Side-chain replacements in a nanobody against signal peptidase I

The target was signal peptidase I from Eubacteriales, possibly a single domain of it: MEPSYHNMQLVVLNKIDRLYQLGDVIAFQCKELNSVLVKRIVAGEGDTAYIRNGTLYVNGVESLFYPPEAFLYSGLLEEPIQLGKGEYLVIGDNLSESRDSRYPEVGVVKTGTIIGKICR

The starting nanobody, numbered sequentially along its chain, was: QVQLVESGGGLVQAGDSLRLSCAASGLTFSDYLMGWFRQAPGREREFVASIWSEGIPTYGTDSVKGRFAISRDNAKNTMYLQMNSLKPEDTAVYYCAALNLRGTSASDYYWGQGTQVTVSS

The two are predicted to dock like this:
């Protein structure tokens, strides 16, 4: 979460709160990148999401989380992704530099990989 | 009966500052993503800025970055937009919007009625 958390010396993780909701910032293990990533949930259980013309849509509605045409790279979200139970899509706050659910090595984040929520 | 009421608009000269407010009622404010949008006559609505419940902002185009600052006071159920170094092209009706982060629907946006900002040269 580059612009939101890059200057934090210590971030307290809430490992006991496992209910993950829209807008939560989570830390999760990404096996393909062999690292822990910190990203924001933009869609969750039961949602369908895609990017069209650089704009994020969730459940057929233009998302107001981001400016229209903000996504220069759509990745996996070029096609609609429907999320099941325990499944989430995450996007980093720095859209140009974030390796997030748009990329195959991250993709859909599953509950079992989530370490916890970031507390402030 | 969610209600969003914008205030603080008006007529100012180029280079001036204004602070817009959006007072929210009928909701648990800390559960909401809040945002500012603007619309000039004959143009499409434009994203200005949004702010997550924990205070992390997202800004639109480069023309507003560094001049505008969004903030929120969850205790007062109010979001703000500080607009500095105003230009004639900032002339528009400014709208407050809210999205419930604790629901499963990412499509339930609430909108205010807007406040006019007019910047003369």
């Amino acid at each position: 979460m580059e612009p939101s958390y890059h200057n934090m010396q210590l971030v307290v993780l809430n490992k006991i709160d496992r209910l993950y909701q829209l807008g939560d910032v989570i830390a999760f293990q990404c096996k393909e990148l062999n690292s822990v990533l910190v990203k924001r949930i933009v869609a969750g259980e039961g949602d369908t999401a895609y990017i069209r013309n650089g704009t994020l849509y969730v459940n057929g509605v233009e998302s107001l989380f981001y400016p229209p045409e903000a996504f220069l790279y759509s990745g996996l979200l070029e096609e609609p992704i429907q999320l099941g139970k325990g499944e989430y899509l995450v996007i980093g706050d720095n859209l140009s530099e974030s390796r997030d659910s748009r990329y195959p090595e991250v993709g859909v984040v599953k509950t079992g990989t989530i370490i916890g929520k970031i507390c402030r | 009966q969610v209600q969003l009421v914008e205030s603080g608009g008006g007529l100012v000269q180029a280079g001036d500052s204004l602070r817009l407010s959006c007072a929210a009622s009928g909701l648990t404010f800390s559960d909401y993503l809040m945002g500012w949008f603007r619309q000039a006559p004959g143009r499409e609505r434009e994203f200005v800025a949004s702010i997550w419940s924990e205070g992390i902002p997202t800004y639109g185009t480069d023309s507003v970055k560094g001049r505008f600052a969004i903030s929120r006071d969850n205790a007062k159920n109010t979001m703000y937009l500080q607009m500095n170094s105003l230009k004639p092209e900032d002339t528009a009706v400014y709208y407050c919007a809210a999205l419930n982060l604790r629901g499963t629907s990412a499509s339930d946006y609430y909108w205010g009625q807007g406040t006019q900002v007019t910047v003369s040269s």

All structures and outcomes here came from computer prediction, and none was confirmed by experiment.

The first variant combined Leu33Ile in the nanobody's CDR1 with Ala106Ser in CDR3, and it was predicted to bind worse than the starting baseline. Leu33 had rested against target Phe65, and Ala106 against target Val58. The model could not place the variant with confidence. Either the altered branching or the added hydroxyl may have disturbed a nonpolar contact.

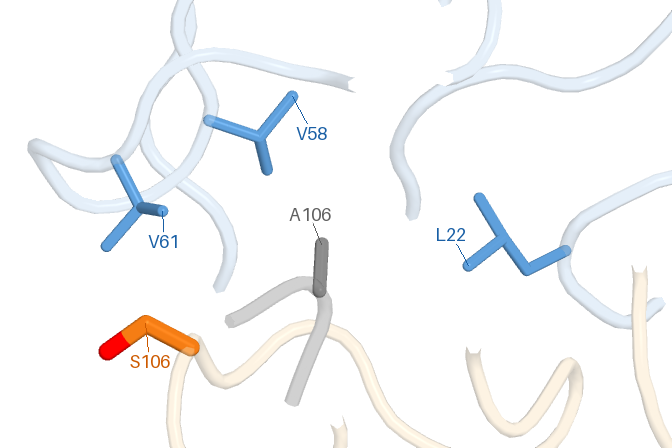
Ala106Ser is overlaid on the earlier design's pose, with the old side chain gray, the new one orange, and target Leu22, Val58 and Val61 blue. Dashes in these pictures mark polar contacts in a single prediction; a bond that most other predictions lack is treated as absent in the text.

Leu101Glu, in CDR3, gave a much lower predicted affinity. The leucine had packed against target Leu22, and no reliable complex emerged with glutamate. A charged group was probably a poor partner for that hydrophobic side chain.

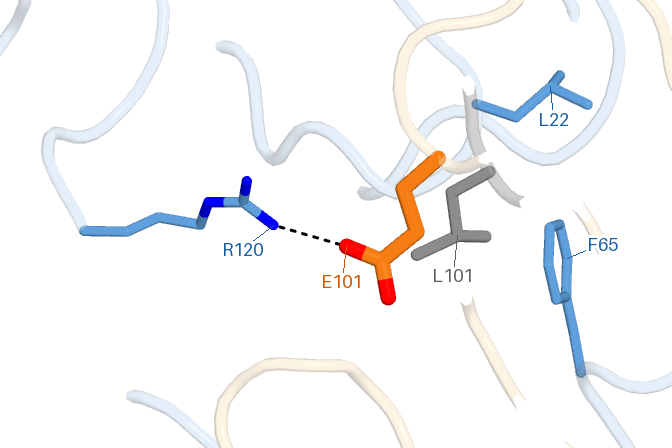
Leu101Glu is shown with target Leu22, Phe65 and Arg120.

With Trp52Glu in CDR2, the nanobody was expected to be a far weaker binder. Tryptophan had spanned target Gly23, Arg40 and Phe65. Glutamate could in principle pair with the arginine, but the model found no convincing placement, suggesting that charge was no substitute for the broad ring.

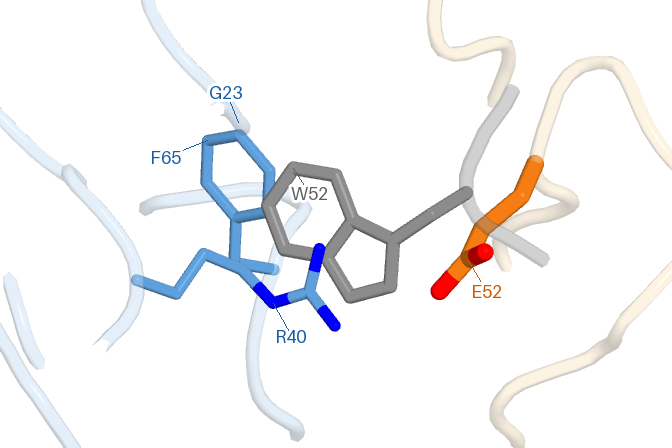
Trp52Glu is shown with target Gly23, Arg40 and Phe65.

Glu54Arg in CDR2 and Arg102Tyr in CDR3 together sharply reduced predicted binding. Glu54 had formed a salt bridge with target Arg40, while Arg102 had formed one with target Asp24 and hydrogen-bonded to target Gln21. Neither new side chain could preserve its charge pair, and the variant's position was uncertain. The separate costs could not be told apart.

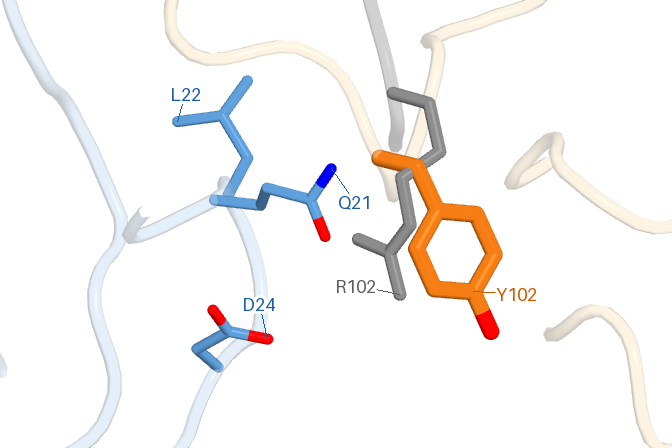
Arg102Tyr is shown with target Gln21, Leu22 and Asp24.

Tyr109Val, in CDR3, was predicted to bind better and became the baseline. Tyrosine had packed against target Leu64 and hydrogen-bonded to its backbone, whereas valine kept only the packing. The contacts did not explain the gain, but they showed that a design could lose a hydrogen bond and still advance.

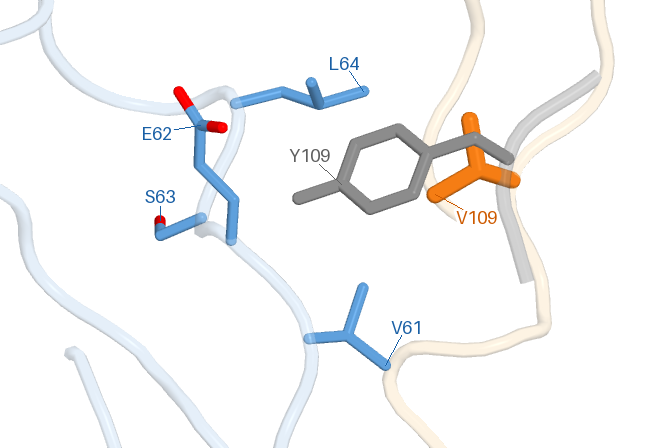
Tyr109Val is shown with target Val61, Glu62, Ser63 and Leu64.

Pairing Tyr59Arg in CDR2 with Leu99Ala in CDR3 made the nanobody much less likely to bind, by the model. Tyr59 had only grazed target Pro67, and arginine merely brushed target Pro67, Asp93 and Asn94. Leu99 had packed against target Phe65, while alanine hardly reached target Leu64.

Other contacts shifted too. Binder Arg102 lost its salt bridge to target Asp24 and its hydrogen bond to the backbone of target Leu22. New contacts from binder Leu33, Phe47 and Leu101 evidently did not compensate, and neither replacement could be blamed alone.

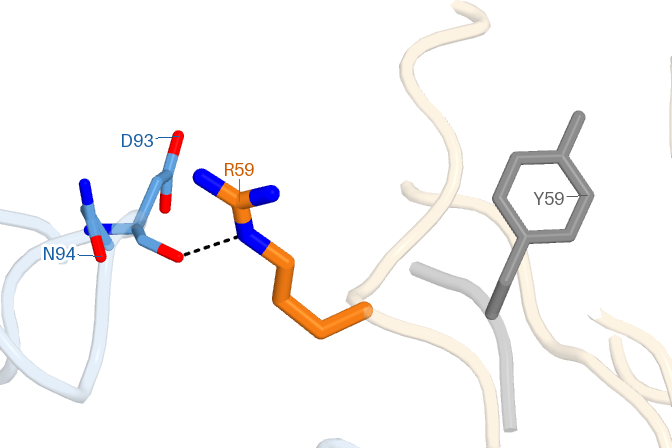
Tyr59Arg is shown with target Asp93 and Asn94.

Glu54Asp raised predicted affinity and joined Val109 in the baseline. Both acids formed the salt bridge with target Arg40. Aspartate is one methylene shorter, so it may have held the charge in a better position or with less flexibility.

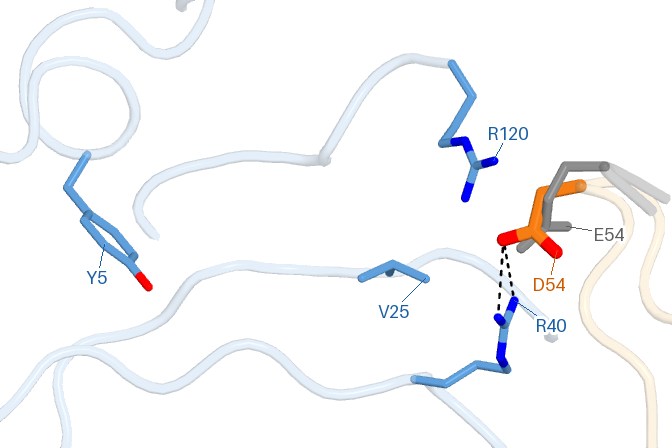
Glu54Asp is shown with target Tyr5, Val25, Arg40 and Arg120.

The CDR3 replacements Leu99Tyr and Val109Arg together improved predicted binding, and both were carried forward. Tyr99 lay against target Leu64 and Phe65, as leucine had in the preceding baseline. Arg109 kept valine's contact with target Leu64 and added a hydrogen bond to the backbone of target Glu62, while binder Ile56 lost contact with target Asp93. The new bond was a plausible source of the gain, though this variant did not isolate it.

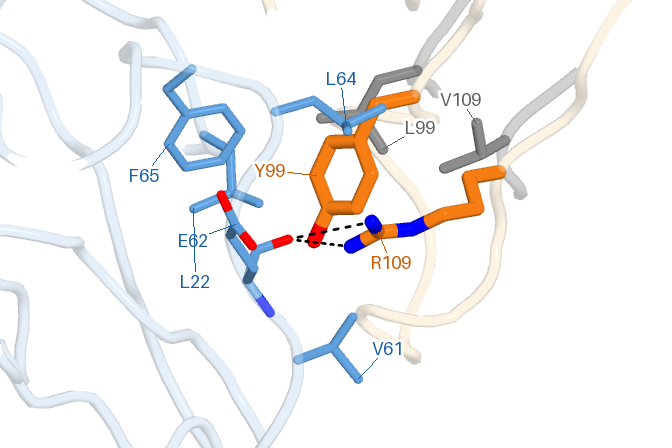
Leu99Tyr and Val109Arg are shown with target Leu22, Val61, Glu62, Leu64 and Phe65.

Leu33Gln was predicted to bind far worse. In the baseline, leucine touched both target Leu64 and Phe65. Glutamine retained only Phe65, and binder Arg102 lost its hydrogen bond to target Gln21. A polar amide probably suited this hydrophobic patch poorly.

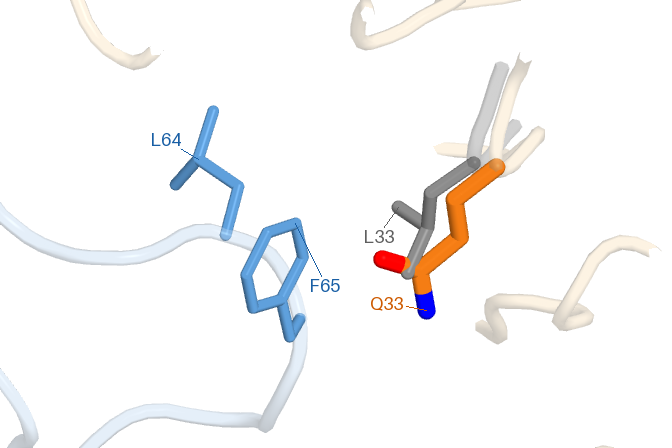
Leu33Gln is shown with target Leu64 and Phe65.

Trp52Leu left predicted affinity far lower. The baseline tryptophan covered target Gly23, Arg40, Val42 and Phe65, and the leucine variant had no dependable pose. Taken with the glutamate result, this suggested that the site needed the size and flat shape of the ring, beyond simple hydrophobicity.

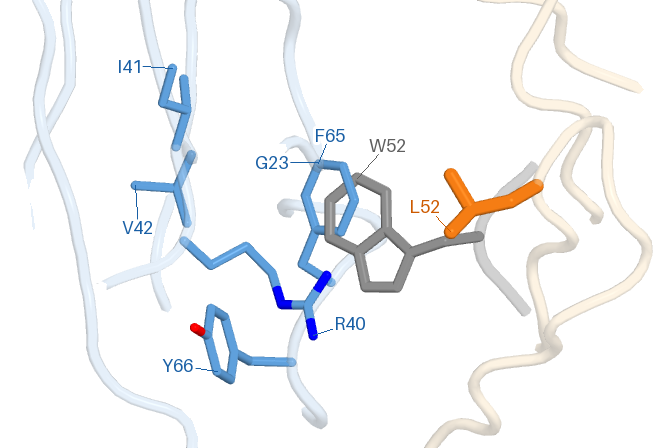
Trp52Leu is shown with target Gly23, Arg40, Val42 and Phe65.

The Arg109Leu variant was expected to be a weaker binder. Leucine still packed against target Leu64, but its side chain could not donate a hydrogen bond to the backbone of target Glu62. This single replacement supported the inference that arginine's polar tip contributed something beyond packing.

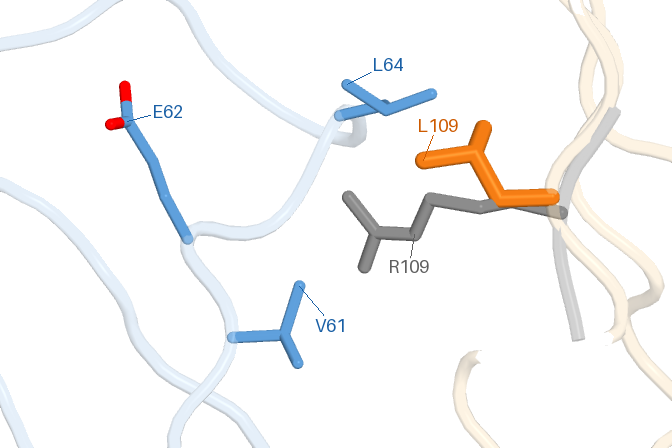
Arg109Leu is shown with target Val61, Glu62 and Leu64.

With Asp54Thr, predicted binding was greatly reduced. Neutral threonine could not reproduce aspartate's salt bridge to target Arg40, and the model settled on no trustworthy arrangement. The missing charge was the likely cause, although the shape had changed as well.

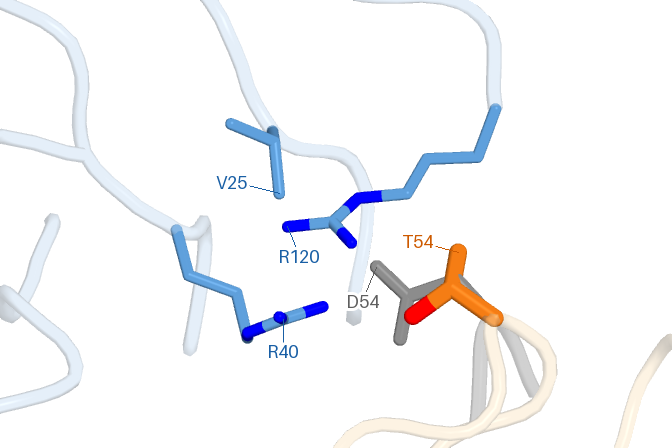
Asp54Thr is overlaid on the earlier design's pose, with target Val25, Arg40 and Arg120.

Asp54Asn was far less likely to bind, by the model. Asparagine closely matches aspartate in size and shape but has no charge, making this a cleaner test of the salt bridge to target Arg40. The placement was again uncertain, strengthening the case that the negative charge itself mattered.

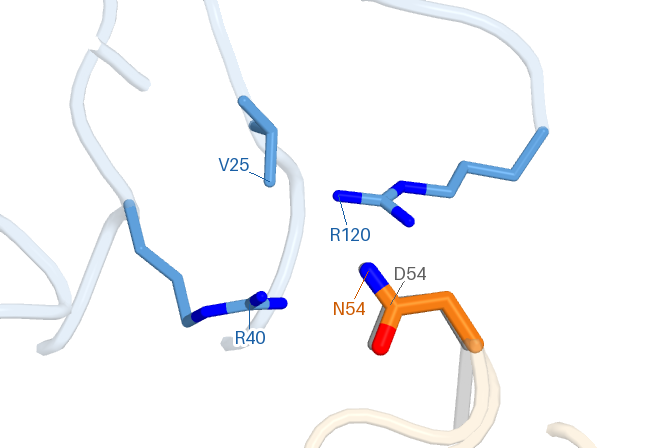
Asp54Asn is overlaid on the earlier design's pose, with target Val25, Arg40 and Arg120.

Leu101Asp lowered predicted affinity. Aspartate kept leucine's contact with target Leu22, which binder Trp52 now also touched, while binder Ile56 lost contact with target Arg40. As with glutamate earlier, an acid seemed ill matched to this nonpolar neighbor, even when the two stayed in contact.

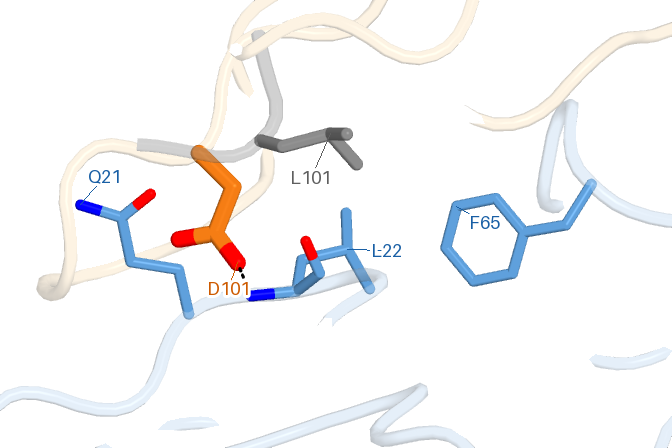
Leu101Asp is shown with target Gln21, Leu22 and Phe65.

Tyr99Thr left predicted binding essentially unchanged, and the baseline kept tyrosine. Threonine only skimmed target Leu64 and Phe65, where the ring had packed against both. Close packing here therefore appeared dispensable in this background, pointing to Arg109 as the likelier contributor to the earlier paired gain.

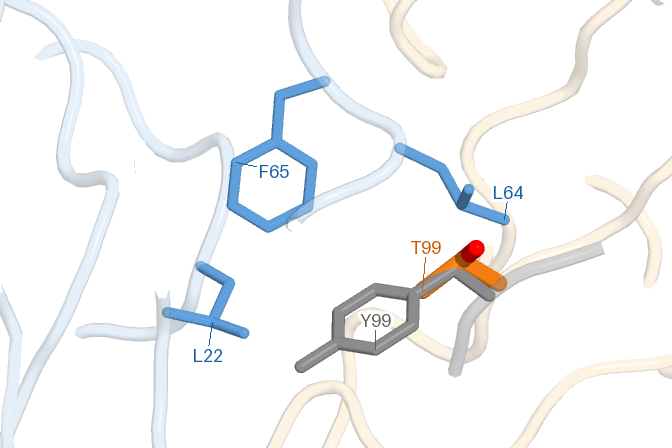
Tyr99Thr is shown with target Leu22, Leu64 and Phe65.

The best design carried Glu54Asp, Leu99Tyr and Tyr109Arg and was predicted to bind far better than the start, with a confidently modelled interface. Its sequence was: QVQLVESGGGLVQAGDSLRLSCAASGLTFSDYLMGWFRQAPGREREFVASIWSDGIPTYGTDSVKGRFAISRDNAKNTMYLQMNSLKPEDTAVYYCAAYNLRGTSASDRYWGQGTQVTVSS

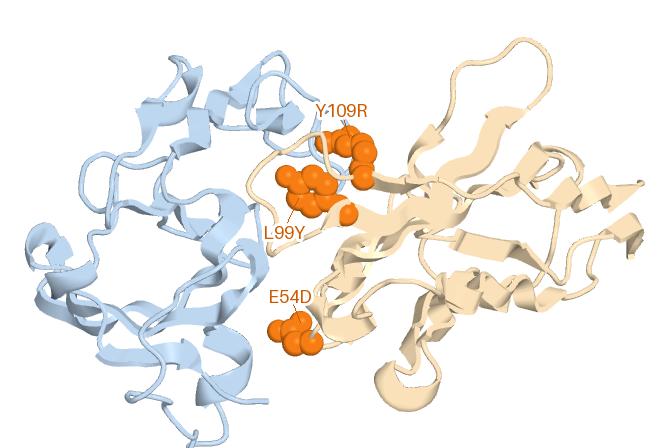
The final complex is shown with the target pale blue, the binder pale orange, and the side chains that differ from the start as orange spheres.

Overall, the predictions favored hydrophobic cover over target Leu64 and Phe65, together with a negative charge facing target Arg40. On the binder, that meant leucine at 33, the broad ring of tryptophan at 52, and an acid at 54, preferably aspartate. They also favored leucine at 101 against target Leu22, and arginine at 109, which reached the backbone of target Glu62. Binder position 99 accepted either tyrosine or threonine.

Binder Arg102 hydrogen-bonded to target Gln21 and the backbone of Leu22, and framework residues Phe37, Phe47 and Trp111 packed along the target loop from Leu64 to Pro67, but none of these was tested alone. The changes to avoid, by the model, were a polar amide at binder position 33, a smaller side chain at 52, loss of the negative charge at 54, and an acid at 101.